# Side-chain preferences of a minibinder against a Jeotgalicoccus ArsR-type protein

A methionine on a target helix, ringed by aromatic and aliphatic side chains of the binder, marked the site studied here. The target was an HTH arsR-type domain-containing protein from Jeotgalicoccus, possibly a single domain of it, and its partner was a 91-residue minibinder. All structures and outcomes were computed by a predictive model, and none was measured.

Target sequence: MKKLLIIKDLEQLKSISDPFRMKLLGMLAKEAKTGQMLADELDIPRAKVHYHINQLVKNNIITVSHTLEKKSILQKFYQPVAEFIVPDLSILNYRNEEDDFAPHVFKIKTSPYQINALLKDIETLSAEKPLVSNDEHSEFLINVIELNNKMNEEGD

Starting binder: EKEISFEEDEKQFEKILLEIVKTKKPVTVKIEDGLMEISRAYIVIVKKKKGKKILLVNFTLKYYKIVNGKKKYLLTIILALLIEVEEEELQ

Predicted complex (target, then binder):
Amino acid sequence: MKKLLIIKDLEQLKSISDPFRMKLLGMLAKEAKTGQMLADELDIPRAKVHYHINQLVKNNIITVSHTLEKKSILQKFYQPVAEFIVPDLSILNYRNEEDDFAPHVFKIKTSPYQINALLKDIETLSAEKPLVSNDEHSEFLINVIELNNKMNEEGD
Amino acid sequence: EKEISFEEDEKQFEKILLEIVKTKKPVTVKIEDGLMEISRAYIVIVKKKKGKKILLVNFTLKYYKIVNGKKKYLLTIILALLIEVEEEELQ
Repeated sequence: MKKLLIIKDLEQLKSISDPFRMKLLGMLAKEAKTGQMLADELDIPRAKVHYHINQLVKNNIITVSHTLEKKSILQKFYQPVAEFIVPDLSILNYRNEEDDFAPHVFKIKTSPYQINALLKDIETLSAEKPLVSNDEHSEFLINVIELNNKMNEEGD
Repeated sequence: EKEISFEEDEKQFEKILLEIVKTKKPVTVKIEDGLMEISRAYIVIVKKKKGKKILLVNFTLKYYKIVNGKKKYLLTIILALLIEVEEEELQ
């Protein structure tokens, strides 16, 4: 399983923006499962599950973890492709491709002190009045995501 | 906060997202043998079309399983949905 999958097109994003598929992803994140196991646990037709599994595989959201032969039938067990699934900011921007401002995606390794200082600077900027005229400013969205292993920390 | 049953109804999910945008409080739903926490919902883009608004709503899903009555983290997904609403008064 990868640490990070970046979704780079709208079709891929739409494939997991479906409430039923959100449920399937949660079940597969808990444990790698076959389509039949999912159908049994959900008490629904196998054909319905297979349709959604095929869409998730086609869009590279889930993959085969392993296979198991049972009574001469090959069973495919599925899992998510990554621990974090994050859309590319360009597809969230919803702007014309002709805009001069290109989306910037950076992956950095830094200390908690340095990232907190950066976040404070961003917070200060968001609260200040622009130094230029209203006709010369644009709105920007800044998204910061922590990818550390503490996301796997167990319960309180 | 009270756990609720998750139904795969698209309209119900859109309502949950819009409520989180308003309240800024996470909503946790039960899924098969686990939990899905919906949080950090905010409107990224608003587009007007023929008396309606199209909202691009960004949000986070965190998945947990229950082990001996305790939550164990599994997966984070950041997503966006297009939600169509009736045009509202400008603020």

That methionine, Met22, lay on a helical face with Pro19 and Lys23. Nearby, the binder's sixth strand paired with the target backbone at Glu83 and Ile85. Each mutant was compared with its parent, the best design at that point. Substituted residues belong to the binder throughout, and their contact partners to the target.

## 1. E10I/N58H

Binder Glu10, in the first helix, grazed target Pro19, while Asn58, in the fifth strand, brushed Leu92 and Asn143. The pair was predicted to be very harmful. The model could not place the mutant reliably, and such marginal contacts did not explain the loss.

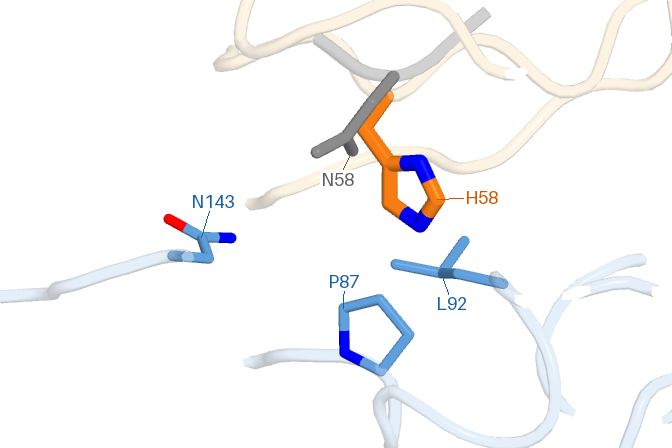
N58H laid onto the parent's pose, with the old side chain gray, the new one orange, and target Pro87, Leu92 and Asn143 blue. These views use one predicted model apiece and draw its polar contacts as dashes; only those that persist from model to model count as bonds in the text.

## 2. F6N/E32D/A80S

Helical Phe6 rested on target Pro19 and Lys23, loop residue Glu32 met Met27 and Leu42, and the Ala80 backbone hydrogen-bonded to Ser17. Computed binding fell sharply, leaving no dependable complex. Removing the aromatic cover from Pro19 was one possible cause.

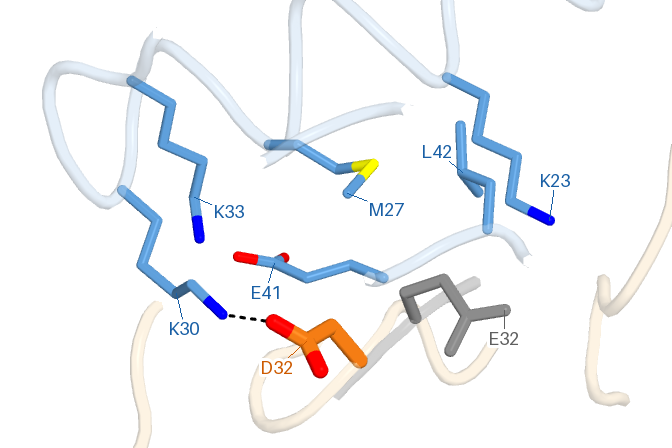
E32D near target Lys23, Met27, Lys30 and Leu42.

## 3. D9F/I45R/I54Y

Helical Asp9 scarcely reached target Pro19, Ile45 in the fourth strand touched Tyr94, and Ile54 had no regular partner. This mutant was more likely to bind, by the model, and became the parent. Phe9 covered Pro19 and Met22, Arg45 hydrogen-bonded to Asn93 but approached the like-charged Arg95, and Tyr54 stayed unengaged. Replacing a carboxylate with a ring beside nonpolar residues plausibly helped, although it was not tested alone.

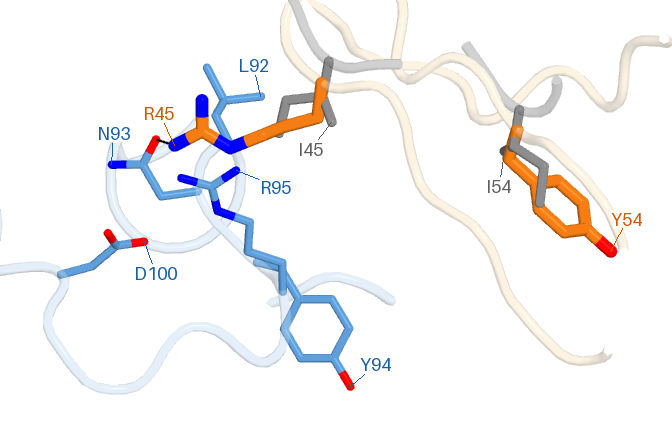
I45R/I54Y with target Asn93, Tyr94 and Arg95.

## 4. F9V/L75V

Phe9 lay over target Pro19 and Met22, and Leu75, in the sixth strand, against Ala29 and Glu83. Shortening both to valine was predicted to be severely harmful, and the bound arrangement became uncertain. Valine kept the hydrophobic character but may have lacked the reach needed at either position.

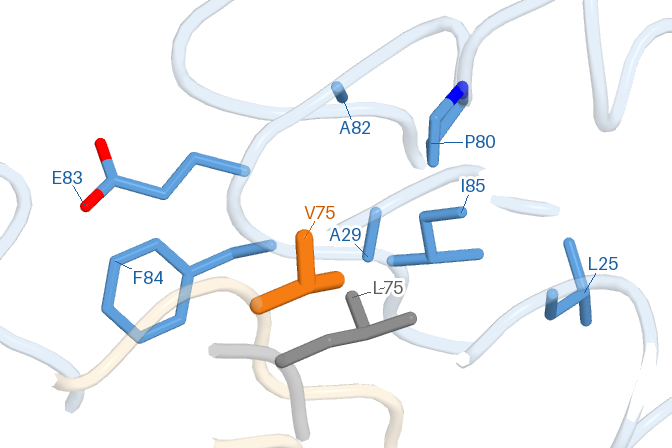
L75V among target Leu25, Ala29, Glu83 and Ile85.

## 5. F13K/T76K

Helical Phe13 contacted target Pro19 and Met22, while Thr76 paired with the backbone of Glu83 and Ile85 and touched Phe84. The model rated the mutant far less likely to bind and gave no trustworthy placement. Burying a lysine charge at either nonpolar contact was probably costly.

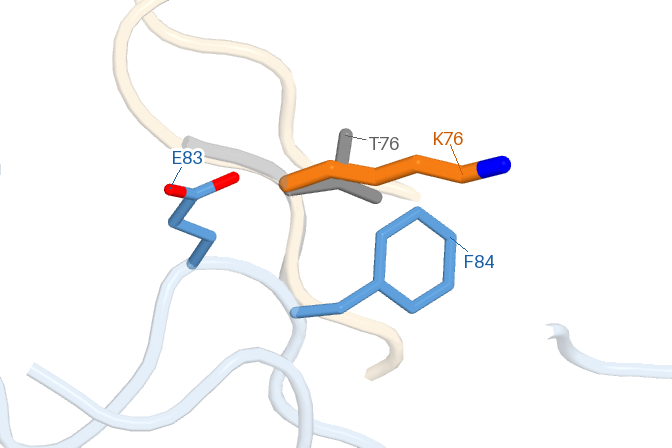
T76K laid onto the parent's pose beside target Glu83 and Phe84.

## 6. R45T/L56I

Arg45 bonded to target Asn93 close to Arg95, and Leu56, in the fifth strand, touched Leu92. Computed binding went up, and both substitutions were carried forward. Thr45 made no lasting contact, whereas Ile56 met Tyr94. Relief of charge repulsion, the new hydrophobic contact, or both could have accounted for the gain.

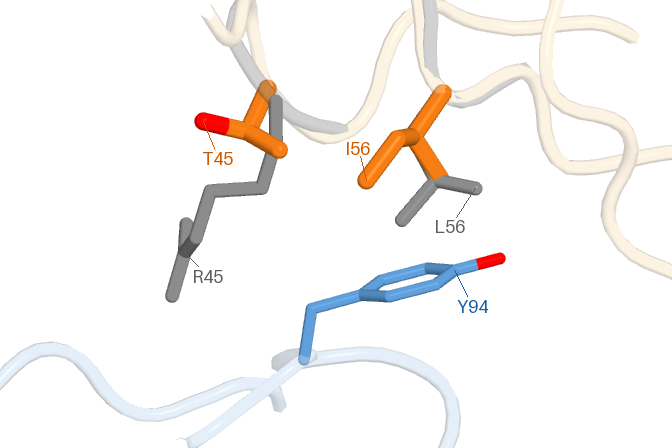
R45T/L56I near target Tyr94, with the old binder laid onto the new pose.

## 7. F13Y/L79W

Phe13 sat against target Pro19 and Met22, and Leu79, in the sixth strand, against Ile16. Enlarging both was predicted to be very harmful. Trp79 reached Ile7, Ile16 and Ile85, but binder Tyr13 and Phe59 no longer touched Met22. The added bulk may have disturbed the cluster around the methionine.

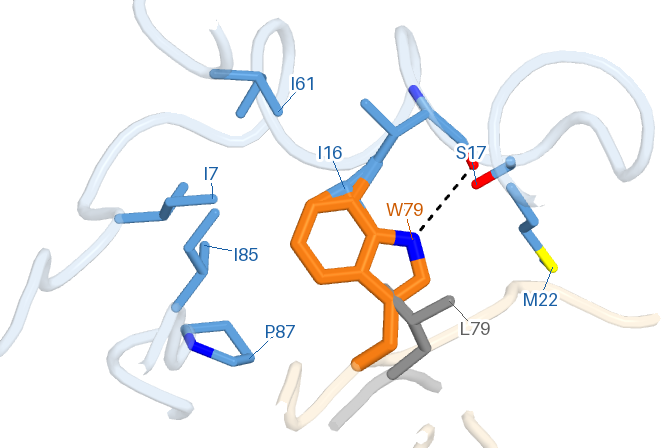
L79W with target Ile7, Ile16, Met22 and Ile85.

## 8. E32W/I56M/I78Y

Glu32 touched target Met27, Ile56 touched Tyr94, and Ile78, on the pairing strand, met Val86, Pro87 and Ile145. Computed binding went down. Trp32 retained Met27 and Met56 added Leu92, while Tyr78 kept its backbone pairing but lost Pro87. That loss may have contributed, though the contacts identified no clear cause.

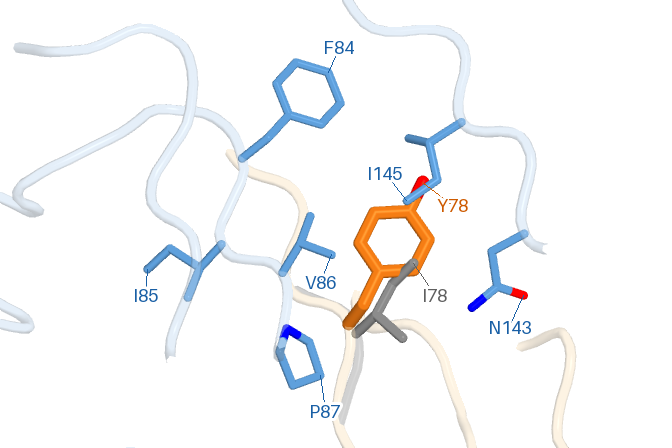
I78Y beside target Val86, Pro87 and Ile145.

## 9. Y73L/I77F

In the sixth strand, Tyr73 hydrogen-bonded to the backbone of target Glu83, and Ile77 leaned on Ile85. The mutant was less likely to bind, by the model. Leu73 touched Glu153 instead, and Phe77 reached Leu25 as well as Ile85. The extra nonpolar contact apparently did not compensate for removing the tyrosine, or the new ring fitted poorly.

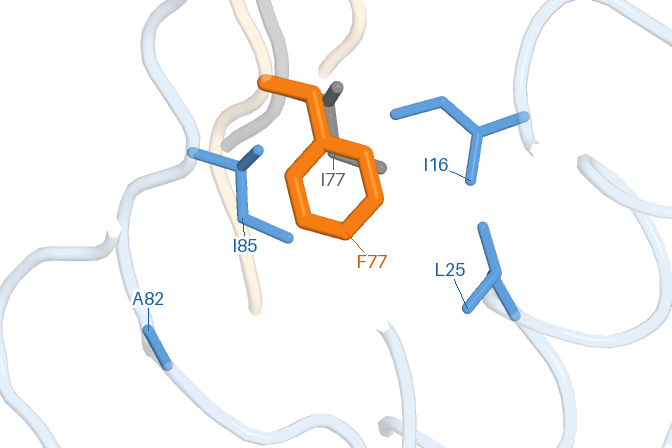
I77F near target Ile16, Leu25 and Ile85.

## 10. G34N/L79N

Gly34, in the third strand, had no consistent partner, and Leu79 touched target Ile16. The two asparagines were predicted to be helpful and entered the parent. Asn34 hydrogen-bonded to the Met27 backbone, and Asn79 to Ser17 and the Ile16 backbone. Binder Glu32 also gained a salt bridge with Lys23. Small amides seemed suited to these exposed polar groups, although their contributions could not be separated.

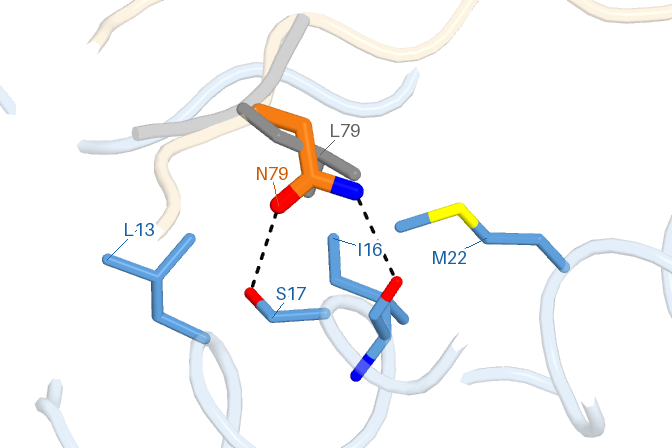
L79N with target Leu13, Ile16, Ser17 and Met22.

## 11. R40L/N79W

Loop residue Arg40 only skimmed target Val144, while Asn79 bonded to Ile16 and Ser17. Computed binding declined. Trp79 spread across Leu13, Ile16 and Met22 and still bonded to Ser17, but the Ile16 backbone bond disappeared. As in the earlier Trp79 mutant, binder Phe59 left Met22, suggesting that the indole crowded this region.

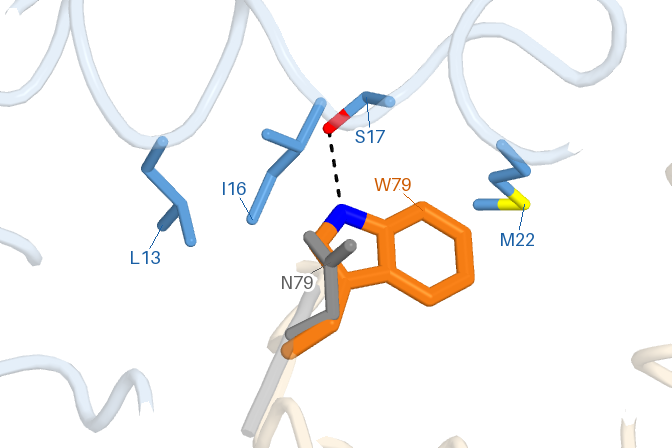
N79W among target Leu13, Ile16, Ser17 and Met22.

## 12. K72F/T76Y/I78W

Along the sixth strand, Lys72 met target Met151, Thr76 met Phe84, and Ile78 met Val86, Pro87 and Ile145. The aromatic replacements were predicted to be harmless, with no real gain, and were not retained. Phe72 shifted to Asn152, Tyr76 added Ile145, and Trp78 exchanged Ile145 for Leu89 and Asn143. Backbone pairing and the Pro87 contact survived, which may explain the tolerance.

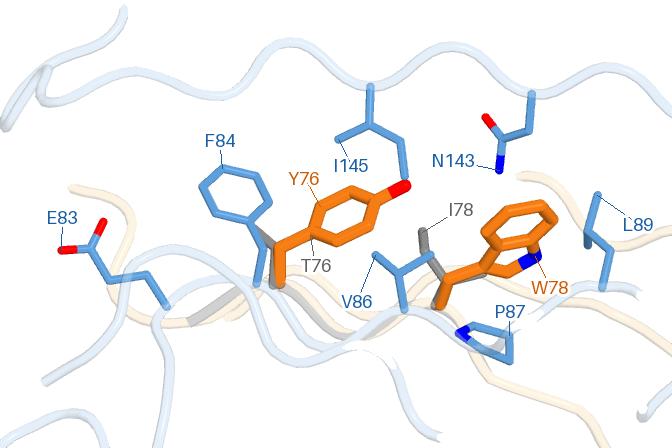
T76Y/I78W against target Phe84, Val86, Pro87, Leu89 and Ile145.

## 13. D33W/L75F

Loop residue Asp33 made a backbone hydrogen bond to target Lys30, and Leu75 nestled among Leu25, Ala29, Pro80, Glu83 and Ile85. Computed binding dropped steeply, and no credible complex emerged. Together with the Val75 mutant, this suggested a pocket sized for leucine, though both mutants carried a second substitution.

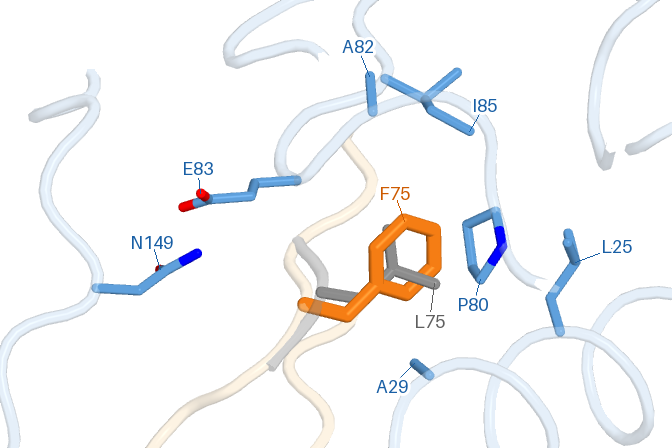
L75F among target Leu25, Ala29, Pro80 and Ile85.

## 14. F6D/F13M/N79F

Phe6 covered target Pro19, Phe20 and Lys23, Phe13 touched Met22, and Asn79 bonded to Ile16 and Ser17. The combination was predicted to be highly harmful. Asp6 formed a salt bridge with Lys23 but gave up Pro19 and Phe20, while Met13 touched Pro19 and Met22. Phe79 lost the amide's hydrogen bonds and reached Met22, from which binder Phe59 again withdrew. Both reduced nonpolar cover and crowding probably contributed.

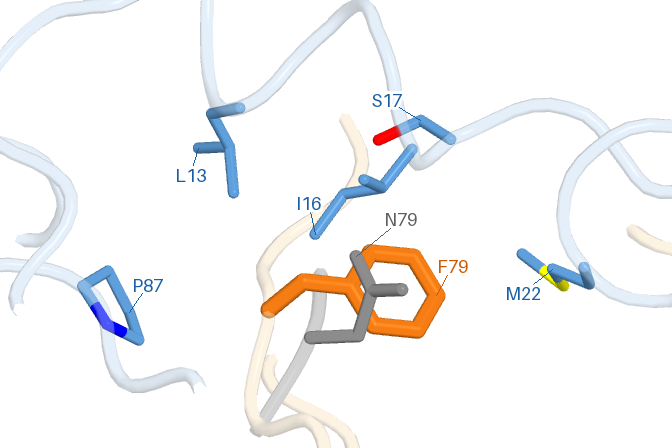
N79F near target Leu13, Ile16, Ser17 and Met22.

## 15. N34D/M36F

In the third strand, Asn34 bonded to the backbone of target Met27, and Met36 lay at the fringe of Met22. By the model, the mutant was much less likely to bind, and its position was unresolved. Aspartate cannot donate a side-chain hydrogen bond as asparagine does, and a rigid ring may have fitted badly beside Met22.

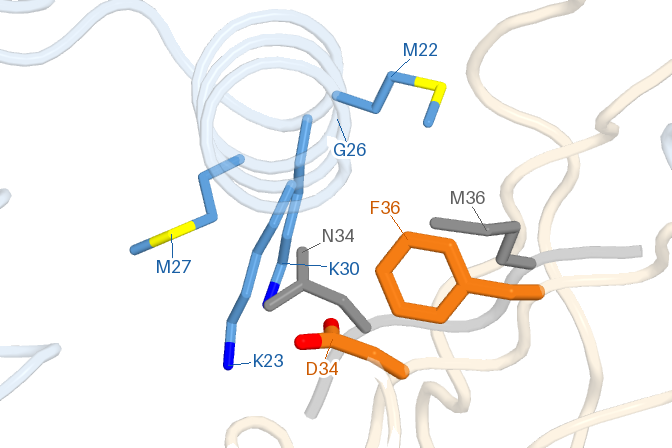
N34D/M36F with target Met22, Gly26, Met27 and Lys30.

## 16. K48N/L61K

Lys48, in the fourth strand, lacked a stable partner, and Leu61, in the fifth, touched target Met22. Computed binding was essentially unchanged, so the parent stood. Asn48 met Tyr94, while Lys61 kept Met22 and took over the Ile16 backbone bond from binder Asn79. Lysine's aliphatic stem presumably stood in for leucine while its amine found a polar partner.

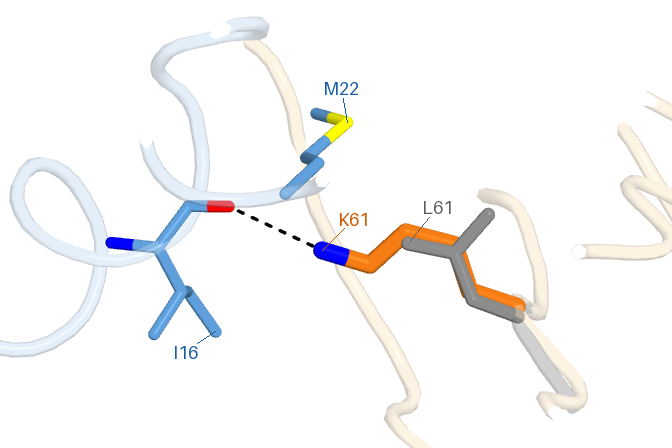
L61K beside target Ile16 and Met22.

## 17. T45R/Y54I

Neither Thr45 nor Tyr54 engaged the target persistently. Restoring earlier residues at these strand positions was predicted to be harmless, and the parent was kept. Arg45 now formed a salt bridge with Asp99, while Ile54 remained unengaged. Unless opposing effects cancelled, both positions mattered little, pointing indirectly to Phe9 and Ile56 in mutants 3 and 6.

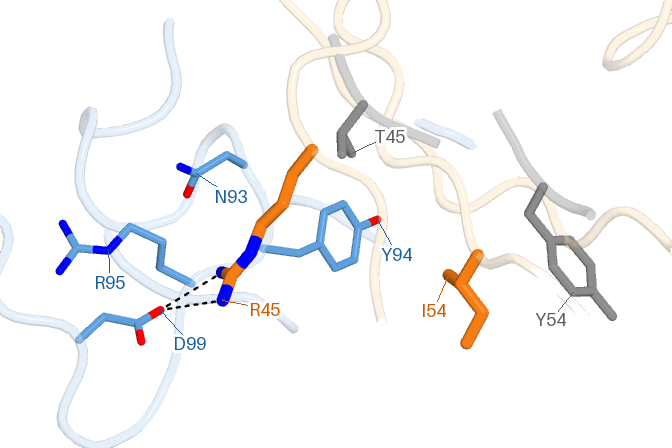
T45R/Y54I near target Tyr94, Arg95 and Asp99.

## 18. N34D/Y63L

Asn34 bonded to the backbone of target Met27. Tyr63, in the fifth strand, bonded to that of Met22 and lay across Met22, Leu25 and Gly26. Computed binding went far down. Asp34 traded its bond for a salt bridge with Lys30, and Leu63 retained only Gly26. The new charge pair seemingly could not replace the lost ring and the bonds to the helix backbone.

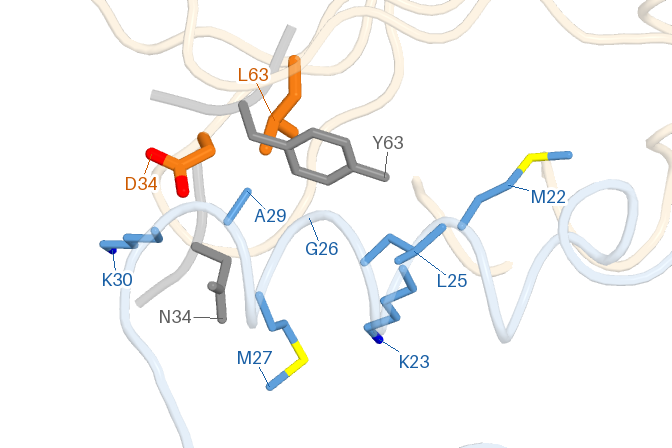
N34D/Y63L along target Met22, Leu25, Gly26, Met27 and Lys30.

## The resulting design and the target's preferences

The best design was mutant 10, which differed from the start by D9F/G34N/I45T/I54Y/L56I/L79N and was far more likely to bind, by the model.

Final binder: EKEISFEEFEKQFEKILLEIVKTKKPVTVKIEDNLMEISRAYIVTVKKKKGKKYLIVNFTLKYYKIVNGKKKYLLTIINALLIEVEEEELQ

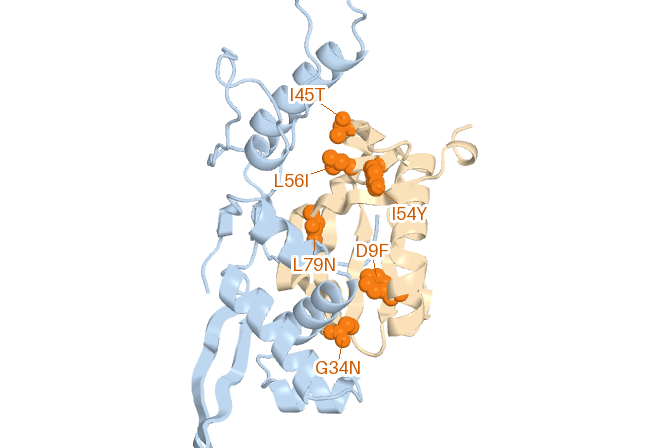
The final complex, with the target pale blue, the binder pale orange, and side chains that differ from the start as orange spheres.

The confidently modelled interface joined helix coverage to strand pairing. Since substitutions always came in groups, preferences at single positions remained inferences. Over target Pro19 and Met22, the predictions favored phenylalanines at binder positions 6, 9 and 13, supported by Phe59 and Tyr63. They also favored side chains able to donate hydrogen bonds to the target backbone, namely Asn34, Tyr63 and Asn79. Along the sixth strand, they favored leucine at 75 and backbone pairing from 76 and 78 to target Glu83 and Ile85.

Binder positions 45 and 54 appeared permissive, and Lys61, Tyr76 and Trp78 were tolerated. The predictions argued against aromatic bulk at 79, aspartate at 34, valine or phenylalanine at 75, and replacing the rings over the target helix with smaller or charged side chains.